Substitutions in a minibinder against a phosphohistidine phosphatase

The target was a phosphohistidine phosphatase from an Opitutae bacterium.

Target sequence: MKTLFLIRHAKSSWDDSTLDDHERPLNQRGKANAPIMAKRLQKLGIKPDMLFSSTAQRAASTAQVFAEHLDFLQPKISYDPDLYLASAGMLQDMINKIEHSLNIVLIFGHNPGLTLLVSQVWGLPINNIPTCGIVSLKFGSSTWEEASSQLPSGATFDFPKNSSSPISFSEKN

Starting binder sequence: LHLSMETKFEIMKLLEAVGAIPDPAEKEVAIRKLQAELKNKYGDPPKVIARIGFTLRKNEALAALEHLFDVEEEAALE

Predicted complex (target, then binder):
């Protein structure tokens, strides 16, 4: 079984117009929401095998907050520049290549690639993943190559403004 | 304000086309025209439209695509 968490970075700041997009830090709202959403995963008893993150400052900062709350050693976070503004196809290819010994993986990335991946490749009725939104996917396969090319056996969607349980999608939806 | 995925795809194509313009003066005219069209047709949020223009001027067209997906979130903040 493979479990994938796709996480959009928390809200970033536009306060410093001299920064390139890659360098924009989290804003106050992003700094508040990241630990809230990390705690929701912590309550599920998630023990991730790996965190992959875009190198963008906003994604790296979000991944570090999740690592802290999930007891994942921050130096073990894998930062990959190819995750920065990755397309849906690039994301699918990268998931395809995840080491098969890793069973629970978090990926911190960006729209539109994240939204398009879950909506167009996996058919989830999600029109937008908001900042710090989390899509969880479960696959009945034993390899990431098989998982990336099939429909998930189960999926959930959660986000900071969701006041209830994560939204569930079954294979029948 | 909620944009359909079809509308988002149409706008993404426009952003990519404008971002690919090599001449800075021609690109600036195209950016201003694009911003005017987005404002006239969709109105809100003005911050997203401004950020798209700013990002295109910095030759960061892929980042402009991400900002398009902030429309609903920014509308809720206003």
């Amino acid at each position: 079984m493979k479990t994938l968490f796709l996480i959009r970075h928390a809200k970033s700041s536009w306060d410093d117009s001299t920064l390139d997009d890659h360098e924009r830090p989290l804003n106050q709202r992003g700094k508040a929401n990241a630990p809230i959403m990390a705690k929701r995963l912590q309550k599920l008893g998630i023990k991730p095998d790996m965190l992959f993150s875009s190198t963008a400052q906003r994604a790296a900062s979000t991944a570090q907050v999740f690592a802290e709350h999930l007891d994942f050693l921050q130096p073990k976070i894998s930062y990959d520049p190819d995750l920065y503004l990755a397309s849906a196809g690039m994301l699918q290819d990268m998931i395809n290549k995840i080491e098969h010994s890793l069973n629970i993986v978090l990926i911190f990335g960006h729209n539109p690639g994240l939204t398009l991946l879950v909506s167009q490749v996996w058919g989830l009725p999600i029109n937008n993943i908001p900042t710090c939104g989390i899509v969880s996917l479960k696959f009945g396969s034993s390899t990431w190559e098989e998982a990336s090319s099939q429909l998930p056996s189960g999926a959930t969607f959660d986000f900071p403004k969701n006041s209830s349980s994560p939204i569930s999608f079954s294979e029948k939806n | 304000l909620h944009l359909s995925m079809e509308t988002k795809f149409e706008i993404m194509k426009l952003l990519e086309a404008v971002g690919a313009i090599p001449d800075p003066a021609e690109k600036e005219v195209a950016i201003r025209k694009l911003q005017a069209e987005l404002k006239n047709k969709y109105g809100d949020p003005p911050k997203v439209i401004a950020r798209i223009g700013f990002t295109l001027r910095k030759n960061e067209a892929l980042a402009a695509l991400e900002h398009l997906f902030d429309v609903e979130e920014e509308a809720a903040l206003e």

All structures and changes in binding described here were predicted by computation, and none was measured.

The first step was A17P, in the binder's first helix. With it in place, predicted binding was far weaker than for the starting design. A17 had no steady contact with the target, and the variant could not be placed reliably. Proline lacks the backbone NH that a helix needs, so it may have disturbed the fold.

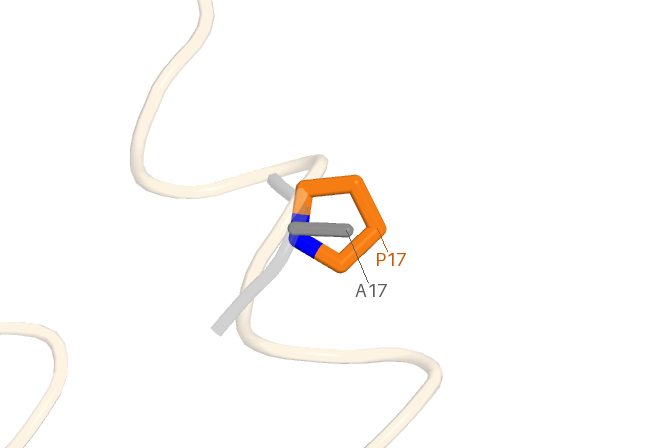
A17P, with no target residue near enough to draw; in the close-ups, old side chains are gray, new ones orange and target residues blue. Throughout, dashed lines are the polar contacts of just the one model drawn; the text counts only contacts that most of the models share.

Next came K8Y, in the same helix, and the variant was predicted to lose much of its affinity. The lysine had hydrogen-bonded to the backbone of target N127. With tyrosine, no dependable binding position emerged, leaving no new contacts to explain the loss.

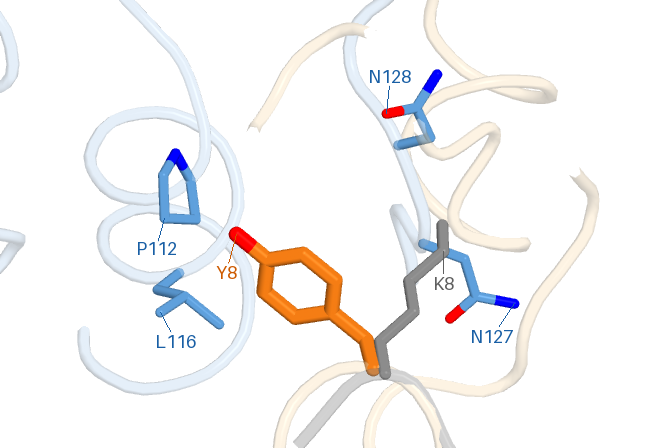
K8Y laid onto the earlier design's pose, with target P112, L116, N127 and N128.

With R51F, in the binder's third helix, modelled engagement of the target waned sharply. R51 had rested against target W14, near the like charge of target K11. Phenylalanine might seem a natural partner for tryptophan, but the complex became uncertain, and the contacts did not reveal why.

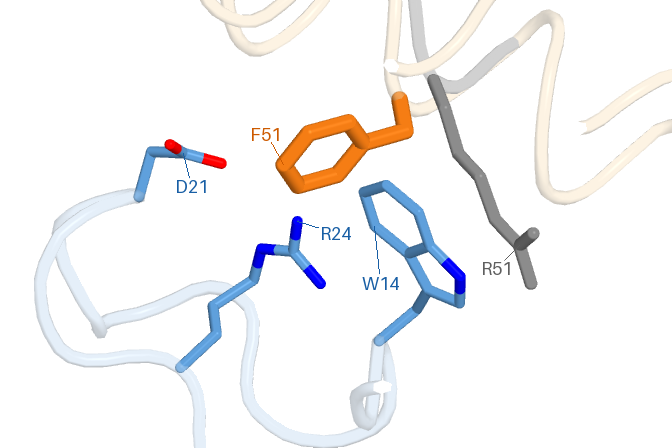
R51F with target W14, D21 and R24.

The combination of F9Q, K47R and F54Q was computed to be about as effective a binder as the start. F9 had leaned on target L116, and F54 on target W14 and S17, whereas the glutamines only grazed those residues. Position 47 made no steady contact either way. New hydrogen bonds, from binder L3 to target N127 and binder K58 to target S17, may have helped offset the lost packing. The set was not kept.

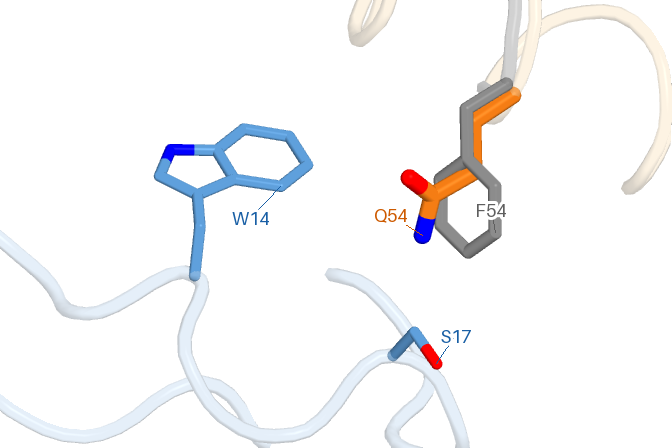
F54Q with target W14 and S17.

E60D, in the loop before the binder's fourth helix, weakened predicted binding. The glutamate had lain against target D21 and hydrogen-bonded to its backbone, while the shorter aspartate hardly reached it. Binder K58 also lost its salt bridge to target D20, and binder F54 its contact with target W14. Since the charge was unchanged, length probably mattered.

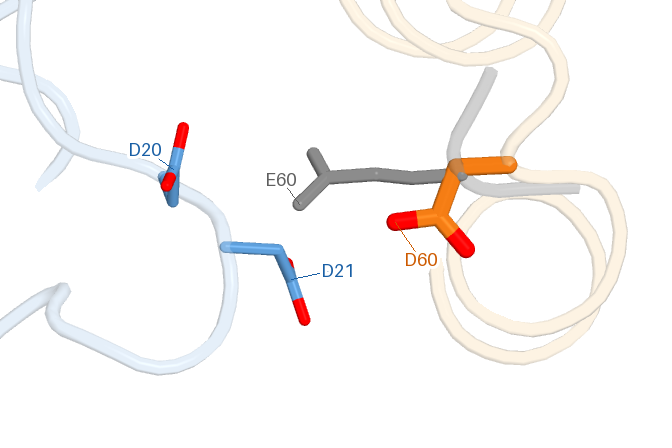
E60D with target D20 and D21.

The F69Y variant, altered in the fourth helix, was expected to bind far less avidly than the start. F69 had nestled against target N111, P112 and T115, and the variant found no reliable placement. That site may have little room for an added hydroxyl, or no partner for it.

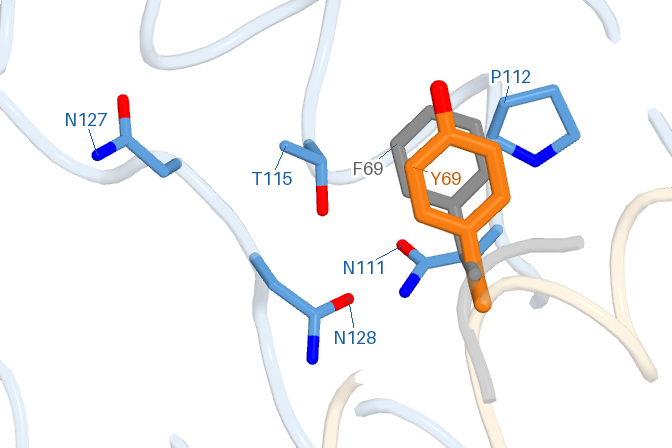
F69Y with target N111, P112, T115, N127 and N128.

With E72D in place, further along that helix, computed binding was again much weaker. E72 had only brushed target N128, yet the variant had no trustworthy binding position. So slight a contact did not explain the loss, and the starting sequence remained the best design so far.

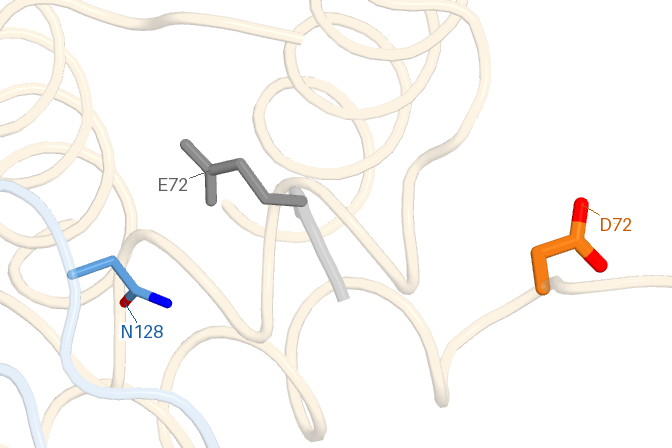
E72D laid onto the earlier design's pose, with target N128.

The next step combined L15I, A76E and L77E, and the variant was predicted to gain affinity. Position 15, in the first helix, stayed out of steady contact. At the end of the fourth helix, A76 had scarcely met target K161, but E76 formed a salt bridge with it. E77 kept the leucine's packing against target R29 and added salt bridges to R29 and target K11. Matching acids to this basic patch plausibly helped, though no substitution was tested alone. All three were carried forward.

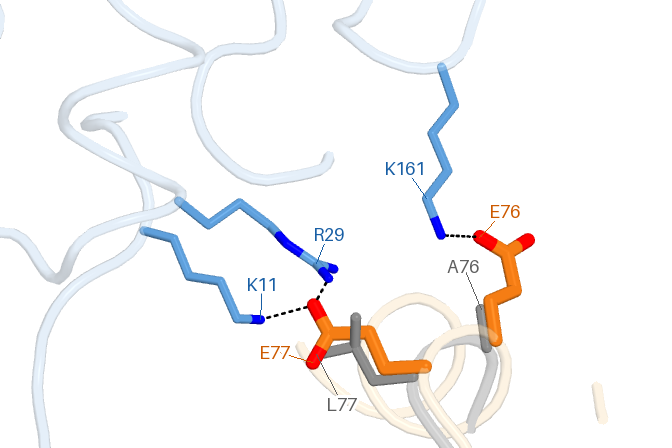
L77E and A76E with target K11, R29 and K161.

With F9M added, modelled engagement of the target intensified. In the best design so far, F9 had touched target L116 and Q120, while methionine touched only L116. A flexible hydrophobic chain may have fitted more comfortably than a rigid ring, although the contacts alone did not account for the gain. M9 was kept.

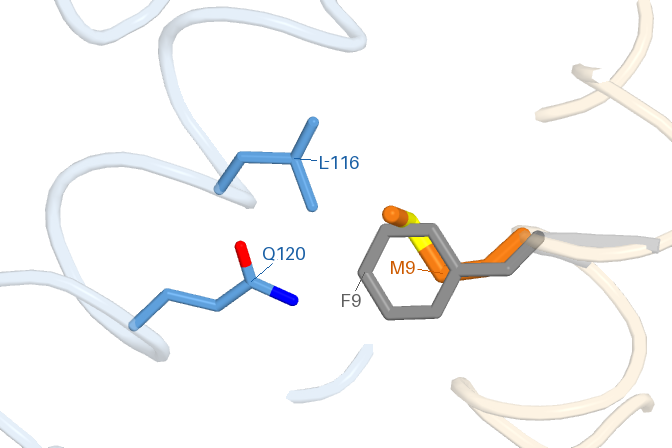
F9M with target L116 and Q120.

As a variant of that design, the combination of M5S, R51V and E60R was predicted to be a far weaker binder. M5 had lain against target L116 and N127, R51 against target W14, and E60 against target D21. Serine and valine offered less reach, and arginine reversed the loop residue's charge. The complex could not be modelled reliably, and the blame could not be divided.

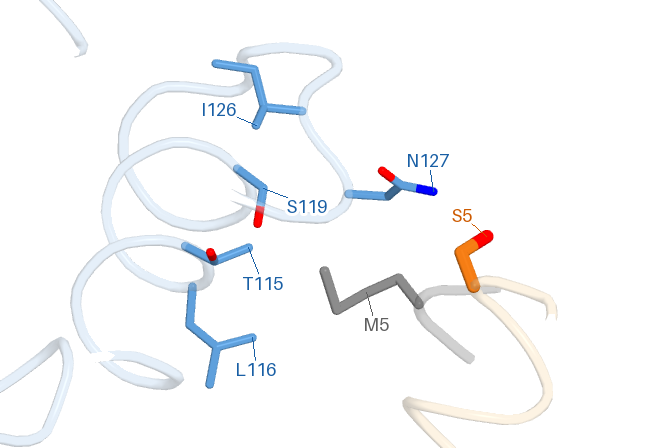
M5S with target T115, L116, S119, I126 and N127.

K8Y was then tried on the best design so far, where it improved predicted binding. In place of the lysine's hydrogen bond to target N127, the tyrosine settled against N127 and N128 and hydrogen-bonded to N128. Binder F69 also gained contact with N128, and binder M12 took over from M9 at target L116. The same substitution had fared badly in the starting sequence, so its value apparently depended on context. Replacing the neighbouring F9 may have made room, but that was not tested separately. Y8 was carried forward.

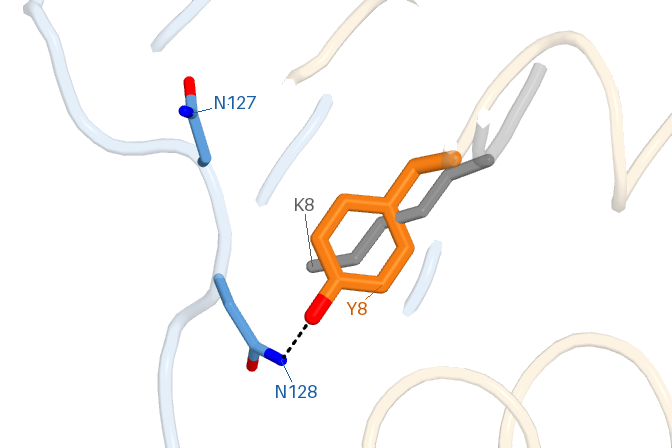
K8Y with target N127 and N128.

The E76D variant was likely, by prediction, to bind about as well as the best design so far. By now E76 only skimmed target K161, and aspartate did the same, suggesting that the earlier salt bridge was not essential. E76 stayed.

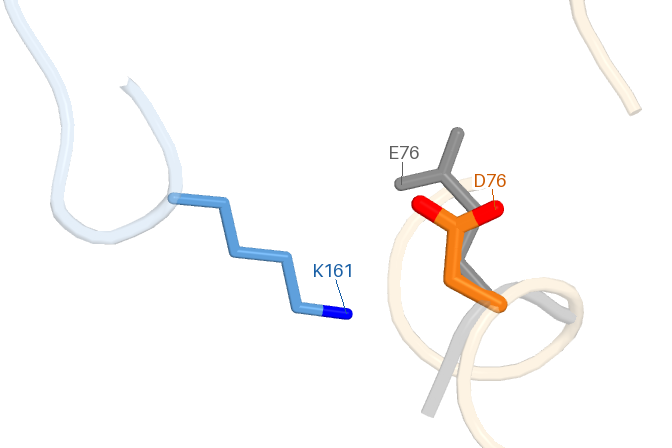
E76D with target K161.

With E72L in place, predicted binding was far weaker. Leucine, like glutamate, made only glancing contact with target N128, but binder Y8 lost its hold on target N127 and N128. As aspartate had also fared badly here, E72 may have had an indirect role that required both its length and its charge.

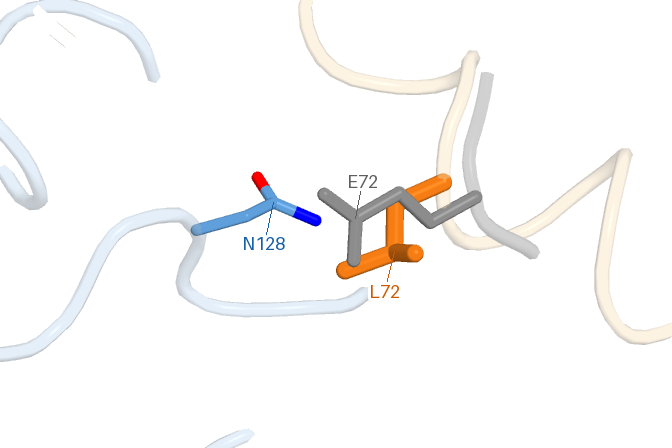
E72L with target N128.

A variant carrying R51E, E66R and E74K was predicted to lose a great deal of affinity. R51 had flanked target W14. In the fourth helix, E66 had formed salt bridges with target R8 and R58 and hydrogen bonds with target H9, H110 and N111, while E74 had paired with target K11. No credible complex emerged. Positive charges facing these basic residues were a likely cause, though the substitutions were not separated.

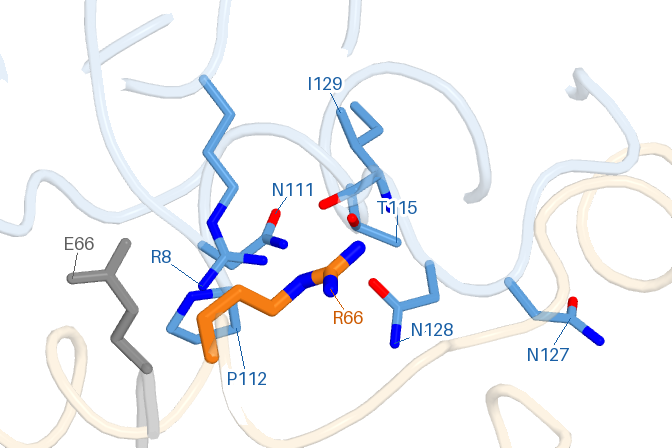
E66R laid onto the earlier design's pose, with target R8, N111, P112, T115, N127, N128 and I129.

With E73L, also in the fourth helix, modelled engagement fell steeply. E73 had made salt bridges to target R8 and K11, hydrogen-bonded to target T131 and rested against target P130. Leucine could supply none of the polar bonds and merely grazed K11. The binder shifted, losing contacts with target S17, L116 and N127.

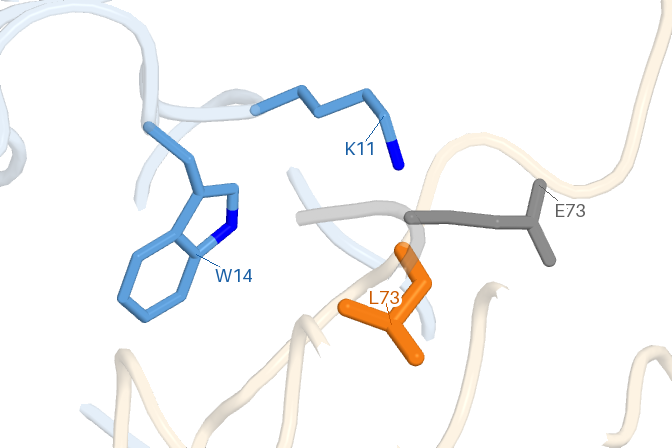
E73L with target K11 and W14, the old binder laid onto the new pose.

At the same position, E73R was also computed to be a much weaker binder. Arginine kept contact with target P130 but lost the salt bridges and the bonds to target T131. Together with the leucine result, this suggested that the site needed a negatively charged hydrogen-bond acceptor.

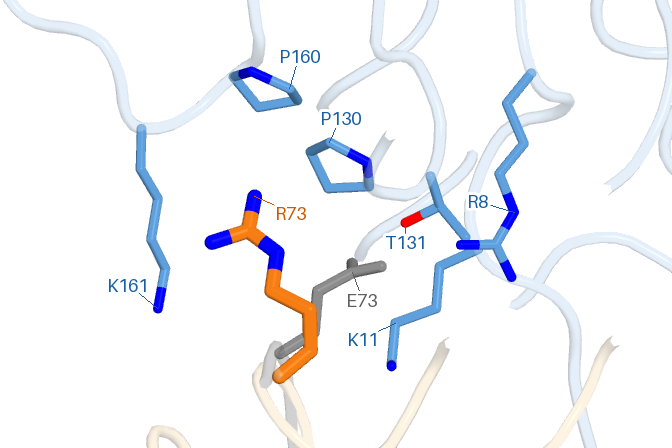
E73R with target R8, K11, P130, T131, P160 and K161.

E66K, F69V and E72D together greatly weakened predicted binding. Lysine reversed the charge that had faced target R8 and R58, valine removed the ring lying on target N111, P112, T115 and N128, and E72D had already fared poorly alone in the starting sequence. The variant had no dependable placement, and any of the three could have contributed.

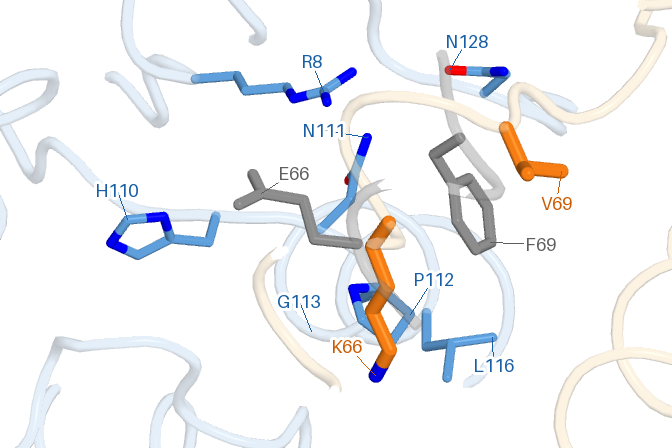
E66K and F69V laid onto the earlier design's pose, with target R8, H110, N111, P112, G113, L116 and N128.

The best design overall carried K8Y, F9M, L15I, A76E and L77E. It was predicted to bind far better than the start, and its interface was modelled with confidence.

Final binder sequence: LHLSMETYMEIMKLIEAVGAIPDPAEKEVAIRKLQAELKNKYGDPPKVIARIGFTLRKNEALAALEHLFDVEEEAEEE

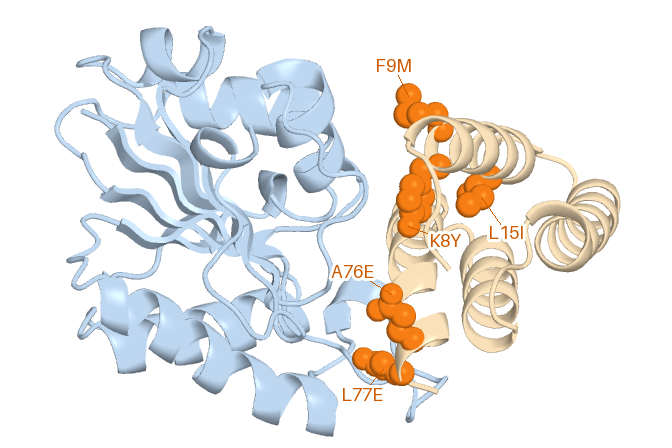
The final complex, with the target pale blue, the binder pale orange and side chains that differ from the start as orange spheres.

For this target, the predictions favored an acidic face on the binder's fourth helix. Binder E66, D70, E73, E74 and E77 met the basic surface formed by target R8, K11, R29 and R58, with E73 the best supported by single substitutions. Beside them, the models preferred phenylalanine at binder position 69 against target P112, methionine at 9, and tyrosine at 8 against target N127 and N128, though tyrosine helped only after other changes. They also favored keeping binder R51 beside target W14, and full-length glutamates at 60 and 72, while position 76 accepted either acid.

The predictions argued against positive charges on the acidic face, leucine at 72 or 73, a hydroxyl on the ring at 69, and proline at 17. They also showed that a binder residue with little target contact was not necessarily free to change.